The target is a MafI family immunity protein from Spirosomataceae, or possibly one domain of it. Its site is mostly helical, with acidic side chains set among aromatic and other uncharged ones. The binder is an 88-residue minibinder that meets this site with its first and third helices. All structures and outcomes here are model predictions, not laboratory measurements.

Target sequence: MLQMIMNSLDTDIFDLIFKCSSLGLPEKDSNDARSYLENNERGLAFDTLLTQIYEYDILIDGDIYRQIEAIARELSINAEDYAFITKLIRPNTY

Starting binder, the first running best: MSEEERRNRAVGREVVPPVLKQARVLVRPRGLDPAFVDQVEAVLNRYVEAGESLGDVVLDEVEGLPENARRKLERFARASFRVFPREA

In silico complex, binder last:
């Protein structure tokens, strides 16, 4: 599990970090999340991303939300533990 | 104070703010008492001031904090402390 899923799952989380950074997440938070991931702390990286986009009210689109859902499933994180992020989902205006 | 205790204080001071950010996001959306964040902070600061390792932190003295939230914060604090770079 770790060898194959770590590469794919790690890539998905790195991509999420990049997307959040592009949406305005401060570089310090992006670096912290990346550092956790580089130290095999996928859960901390993911939790850091979600808490910081929530703190900064960074709006996300449905594609990013679906990515969050997919990563949460891979990490066995219950929907109720990230449901707070749904407030950030932009209405479909584009 | 020993060299280990001094290092634990320095690392702990850097770990506390991220843990408190996690605590806010755990309590606020779930409608939990925001005072839990202050209580978590108090426990973390005692570890730091005593030079104790946050890699061993327990938060069970925060009475009334739901167990799943407590375990998540303990795991986050402990992991953050363990992966934090240590001075050579």
């Amino acid at each position: 599990m770790l060898q194959m899923i770590m590469n794919s799952l790690d890539t998905d989380i790195f991509d999420l970090i990049f997307k959040c950074s592009s949406l305005g997440l401060p570089e310090k938070d992006s670096n912290d999340a990346r550092s956790y991931l580089e130290n095999n702390e996928r859960g901390l990286a993911f939790d850091t991303l979600l808490t910081q986009i929530y703190e900064y009210d960074i709006l996300i689109d449905g594609d990013i939300y679906r990515q969050i859902e997919a990563i949460a499933r891979e990490l066995s994180i219950n929907a109720e533990d990230y449901a707070f992020i749904t407030k950030l989902i932009r209405p479909n205006t584009y | 104070m020993s060299e280990e205790e001094r290092r634990n204080r320095a690392v702990g001071r850097e770990v506390v703010p991220p843990v408190l950010k996690q605590a806010r996001v755990l309590v606020r959306p779930r409608g939990l008492d925001p005072a839990f964040v202050d209580q978590v902070e108090a426990v973390l600061n005692r570890y730091v001031e005593a030079g104790e390792s946050l890699g061993d932190v327990v938060l069970d003295e925060v009475e009334g904090l739901p167990e799943n939230a407590r375990r998540k914060l303990e795991r986050f604090a402990r992991a953050s402390f363990r992966v934090f770079p240590r001075e050579a």

## Mutant 1

Does predicted binding rise after P29N and F76M? No, it stays about flat, and neither change is kept. Binder N29 retains proline's contact with target F84 but loses Y54, while binder M76 retains target L44 but loses Y36. The starting design seems able to spare those tyrosine contacts.

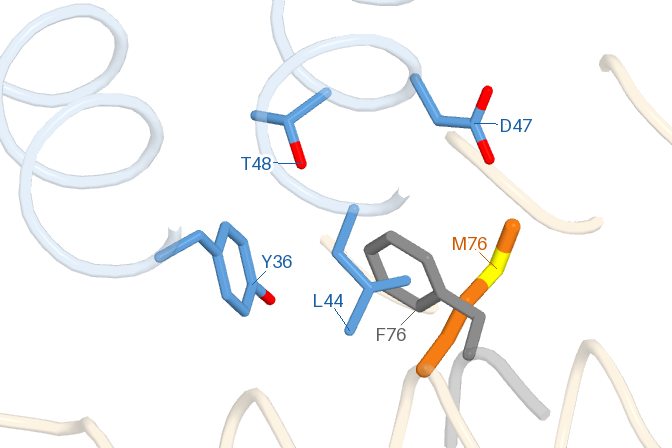
F76M beside target Y36, L44 and D47, with the old side chain gray, the new one orange and target residues blue. Throughout, dashed lines are the polar contacts of just the one model drawn; the discussion ignores those that don't recur across predictions.

## Mutant 2

Do P29D and R30G reduce the binder's predicted affinity? Yes, they reduce it, and are dropped. Binder P29 rested on target Y54 and F84, and binder R30 formed a salt bridge with target D81. The mutant cannot be placed reliably, but adding an acid and removing a base may suit this acidic neighborhood poorly.

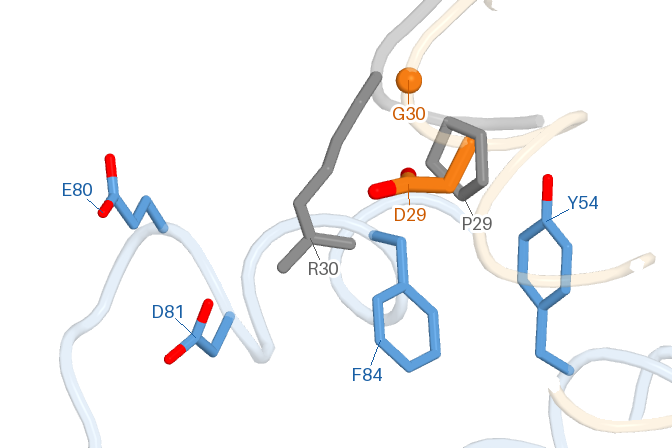
P29D and R30G near target Y54, E80, D81 and F84.

## Mutant 3

What's the predicted effect of F76W on binding? Neutral, so F76 stays. Tryptophan still lies against target L44 but touches D47 instead of Y36. The larger ring apparently fits without adding much.

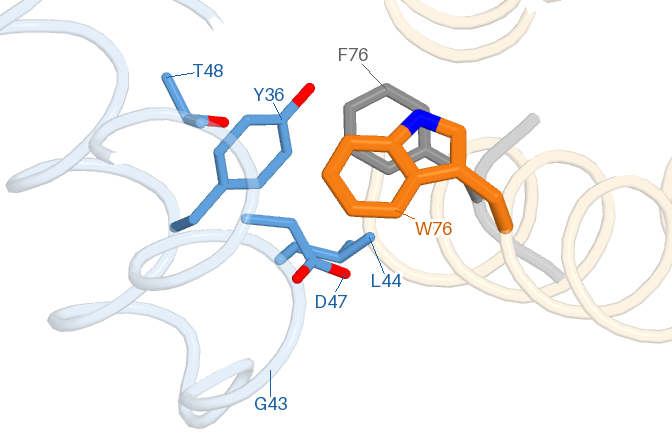
F76W among target Y36, L44, D47 and T48.

## Mutant 4

May I ask whether P29H loosens the binder's modelled hold? No, the hold is essentially unaffected, and the starting design remains the running best. Histidine rests on target Y54 and F84 just as proline does, which may explain the tie.

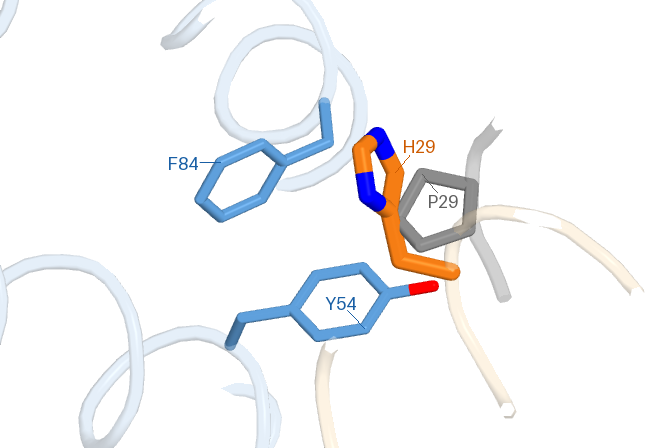
P29H beside target Y54 and F84.

## Mutant 5

Does computed binding rise after R28S and F76M? No, it stays roughly level, and neither is adopted. Serine gives up binder R28's salt bridge with target E55, and methionine again keeps target L44 without Y36. That bridge looks dispensable in this setting.

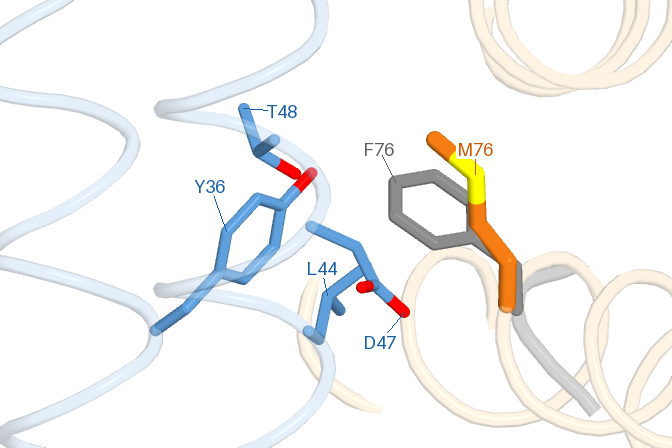
F76M with target Y36, L44, D47 and T48.

## Mutant 6

Do V25R and A79R reduce the expected affinity? Yes, they reduce it, and both are discarded. Binder V25 sat against target T51 and F84, and binder A79 against target L44. No dependable complex emerges for the mutant. Long, charged arginines may fit these largely nonpolar spots badly, though either change could be responsible.

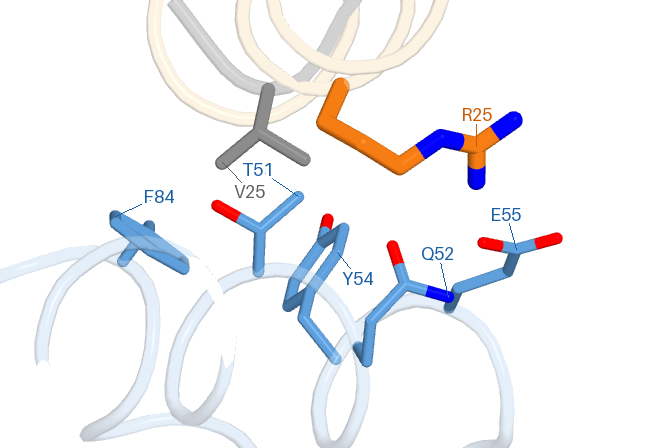
V25R near target T51, Y54, E55 and F84.

## Mutant 7

How do P29R, N68D and V83E affect predicted binding? Negatively, so none is kept. Binder P29 touched target Y54 and F84, binder V83 touched target Y36 and N39, and binder N68 had no steady partner. The new arrangement is uncertain. The added acids may be repelled by the acidic site, but the changes cannot be judged separately.

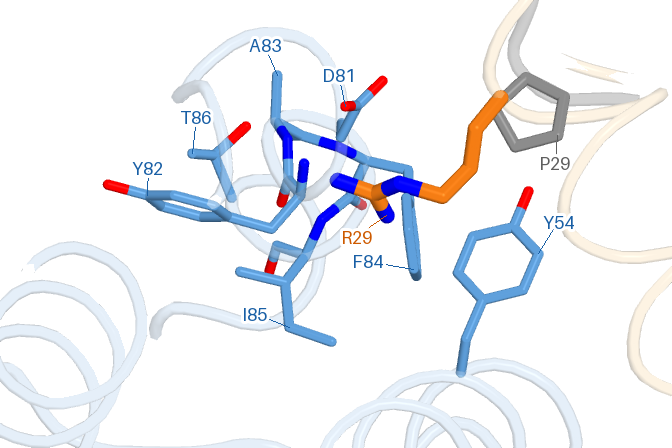
P29R, overlaid on the running best's pose, near target Y54, D81 and F84.

## Mutant 8

Would Q22N weaken the binder's modelled hold on the target? Yes, the hold is reduced, and Q22 stays. This glutamine lies against target T51 and hydrogen-bonds to it and to the backbone of target D47. Asparagine offers the same amide on a side chain one carbon shorter. Its placement is unresolved, but lost reach is a plausible cause.

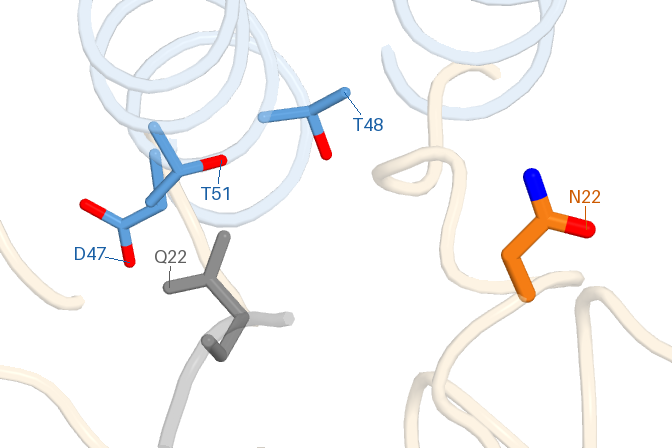
Q22N, overlaid on the running best's pose, with target D47, T48 and T51.

## Mutant 9

Is binding predicted to rise after R30Q? No, it stays about flat, and R30 remains. Neutral glutamine loses the salt bridge with target D81 and finds no lasting replacement. This suggests that mutant 2 suffered from something beyond losing that bridge, perhaps its new aspartate or glycine's flexibility in a helix.

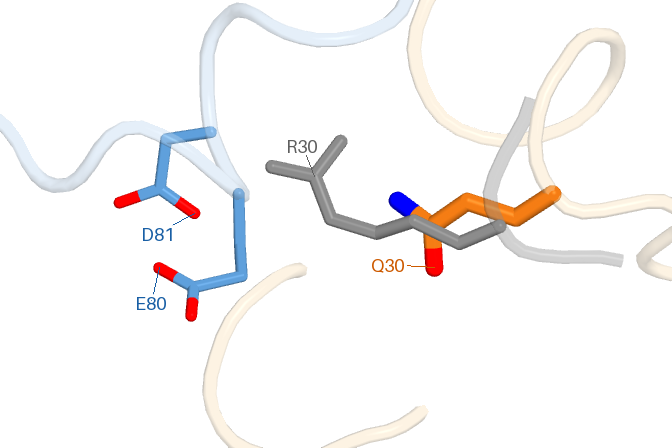
R30Q beside target E80 and D81.

## Mutant 10

Do P18K and A79L reduce computed affinity? No, they raise it greatly, and this mutant becomes the running best. Binder P18 only grazed target Y36, whereas lysine forms a salt bridge with target D32, despite lying near the target's positive K28. Binder L79 extends alanine's contact with target L44 to include E41. Charge pairing and fuller packing may both contribute.

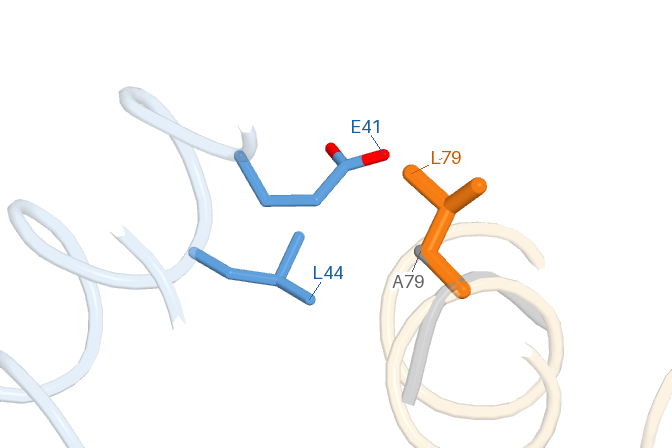
A79L beside target E41 and L44.

## Mutant 11

What's the predicted effect of P29H on this new running best? Strongly positive, and the change is carried forward. Here proline touches only target F84, while histidine reaches Y54 too. Elsewhere, binder R28 gains contact with target Y54, and binder R24 loses its bridge to target E55.

The same change was neutral in mutant 4, where proline already touched both rings. Its value seems to depend on how the rest of the binder sits.

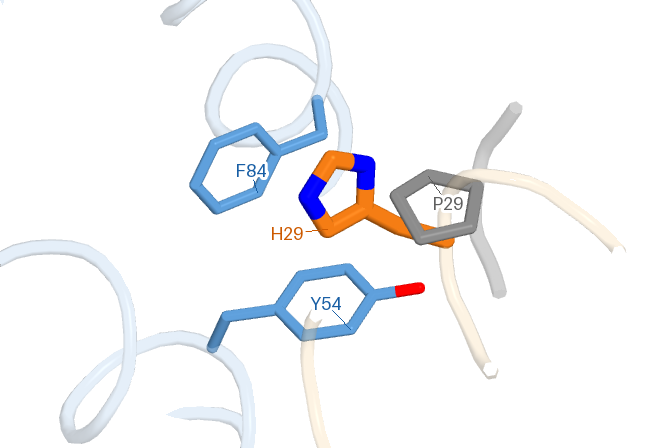
P29H with target Y54 and F84.

## Mutant 12

Do K18H, V58S and P85R loosen the modelled hold? No, it becomes firmer, and all three join the running best. Binder H18 trades lysine's salt bridge for a hydrogen bond to target Y36, lies against D32 and Y36, and probably eases repulsion from target K28. Binder K21 now bridges to target D32, and binder N68 hydrogen-bonds to target E80. Binder positions 58 and 85 lack steady target contacts before and after, though indirect contributions remain possible.

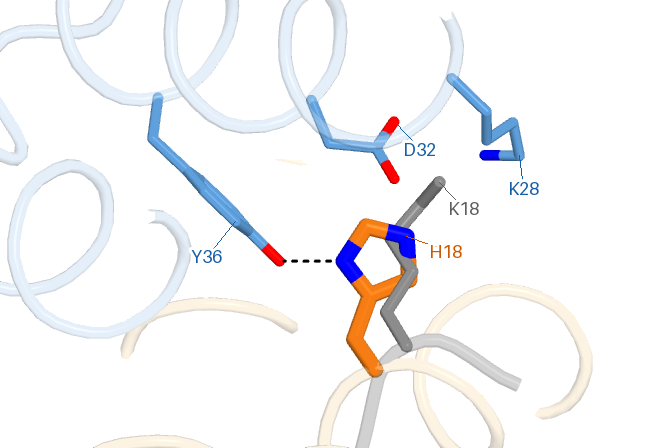
K18H among target K28, D32 and Y36.

## Mutant 13

Does predicted binding rise after V25W, R28N and F76M? No, it falls sharply, and all are dropped. Binder V25 touched target T51 and Y54, binder R28 engaged target Y54 and E55, and binder F76 lay across target Y36, L44 and D47. The mutant has no trustworthy placement. Crowding by tryptophan is plausible, since positions 28 and 76 tolerated changes earlier, although in a different background.

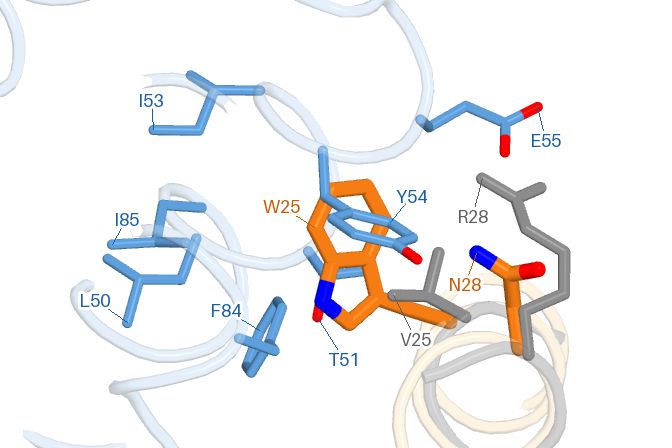
V25W and R28N, overlaid on the running best's pose, near target T51, Y54, E55 and F84.

## Mutant 14

Do K21T and N68Y reduce the expected affinity? Yes, they reduce it, so the running best stands. Binder T21 touches target E55 but forfeits lysine's salt bridges with target D29 and D32. Binder Y68 loses the hydrogen bond to target E80. Either loss could matter, and new polar contacts elsewhere apparently fail to compensate.

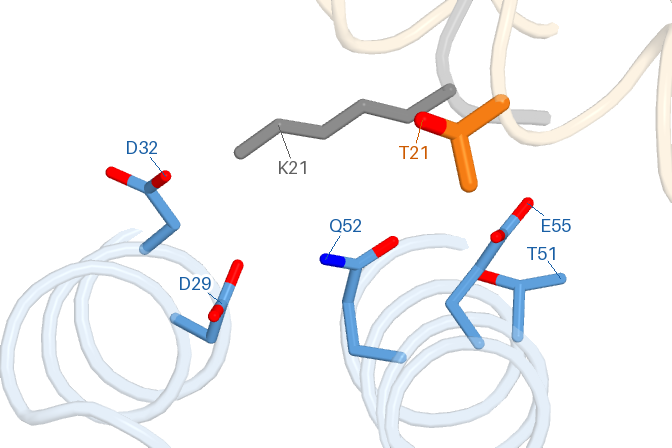
K21T near target D29, D32, Q52 and E55.

## Mutant 15

What's the computed effect of the binder change F84Q on binding? Strongly negative, so phenylalanine stays. Its ring rested on target Y36, whereas glutamine finds no steady partner. Binder H18 also loses target Y36, and binder K21 loses its bridge to target D32, suggesting that the ring supports a wider cluster of contacts.

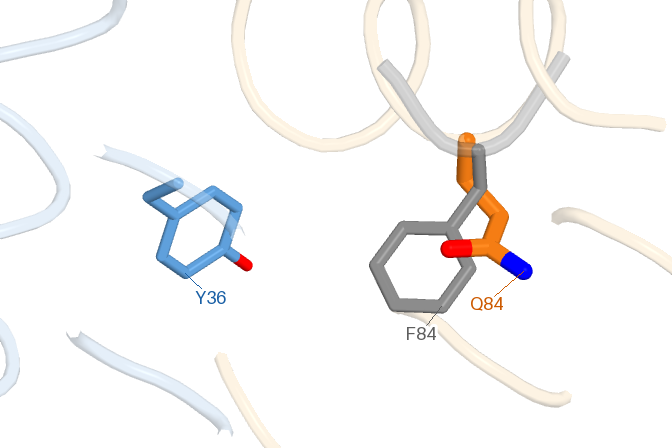
Binder F84Q beside target Y36.

## Mutant 16

May I ask whether Q22L and V83I weaken the predicted hold? Yes, it is greatly reduced, and neither is kept. Binder L22 cannot make glutamine's hydrogen bond and only brushes target T51, while binder I83 keeps valine's contacts with target Y36, N39 and E41. Binder H18 again loses target Y36. Mutant 8 makes losing glutamine the likelier cause, without clearing the bulkier isoleucine.

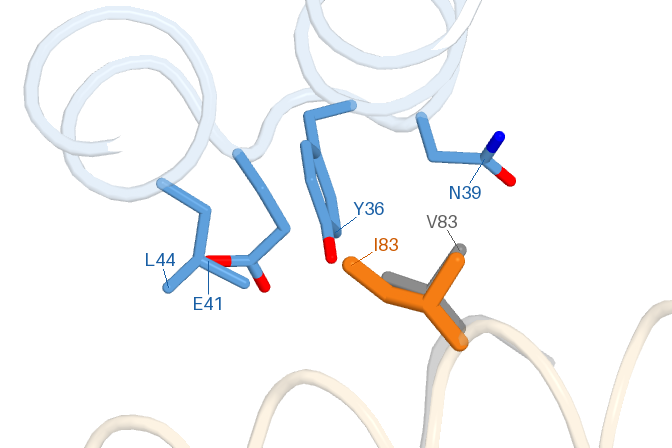
V83I among target Y36, N39, E41 and L44.

## Mutant 17

Does modelled binding rise after R28E and R75K? No, it falls, and both are set aside. Binder E28 gains a hydrogen bond to target Y54 but loses arginine's bridge to E55, and binder H29 slips off target Y54. Binder position 75 has no steady contact either way. Since serine at 28 was tolerated earlier, placing an acid near target E55 may matter more than losing the bridge.

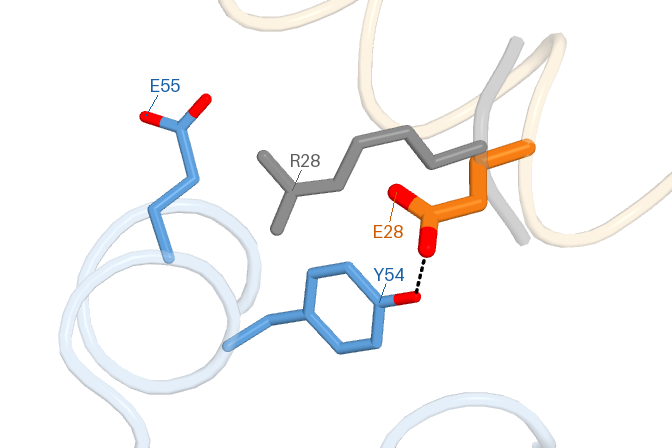
R28E beside target Y54 and E55.

## Mutant 18

Does K21V reduce the binder's predicted affinity? Yes, it reduces it, and K21 stays. Lysine paired with target D29 and D32 and lay against Q52, whereas short, uncharged valine merely skims target T51 and Q52. Together with mutant 14, this points to a need for length and positive charge here.

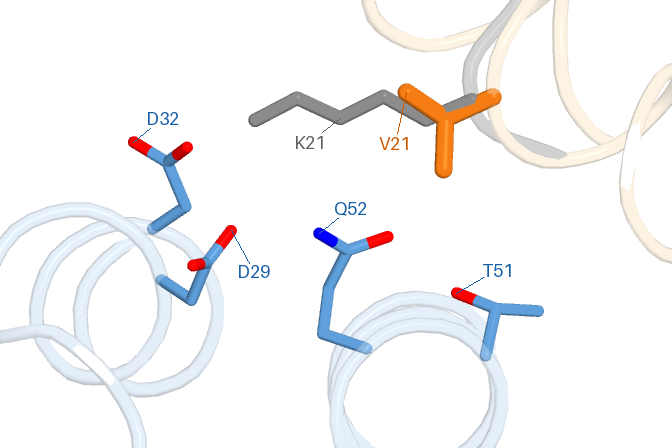
K21V near target D29, D32, T51 and Q52.

## The overall best

Mutant 12 is the overall best, with far better predicted binding than the start and a confidently modelled interface. It differs from the start by P18H, P29H, V58S, A79L and P85R.

Final sequence: MSEEERRNRAVGREVVPHVLKQARVLVRHRGLDPAFVDQVEAVLNRYVEAGESLGDVSLDEVEGLPENARRKLERFARLSFRVFRREA

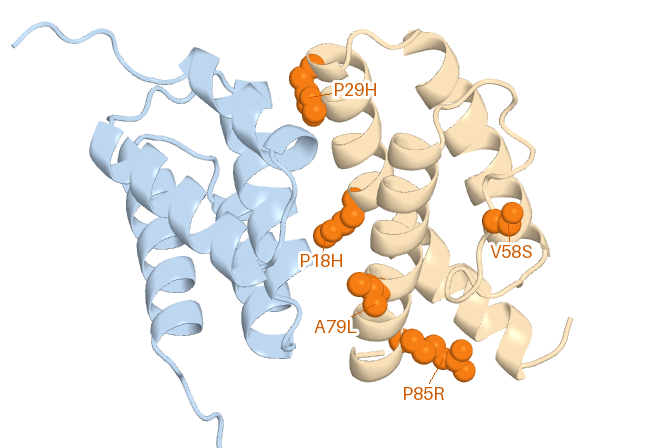
The final complex, with the target pale blue, the binder pale orange and side chains that differ from the start as orange spheres.

## What does this target want from a binder?

On the binder's first helix, the predictions favor glutamine at 22, long enough to hydrogen-bond to target T51, and lysine at 21, facing target D29 and D32. They favor histidine at 29 against target Y54 and F84, though its benefit appears only after other changes. The best design also has histidine at 18, meeting target D32 and Y36, and a compact valine at 25.

On the third helix, the predictions favor nonpolar side chains around target Y36 and L44. The clearest case is binder F84, accompanied by V83, F76 and L79, whose individual shares are less certain. In the starting design, position 76 also accepts methionine or tryptophan, and the salt bridges from binder R28 and R30 appear optional.

The predictions argue against shortening binder K21 or Q22 and against replacing the ring of binder F84 with a polar side chain. More tentatively, because these changes come in combinations, they discourage leucine at 22, bulky residues at 25, arginine at 79, and new acids at 28, 29 or 83, facing an already acidic site.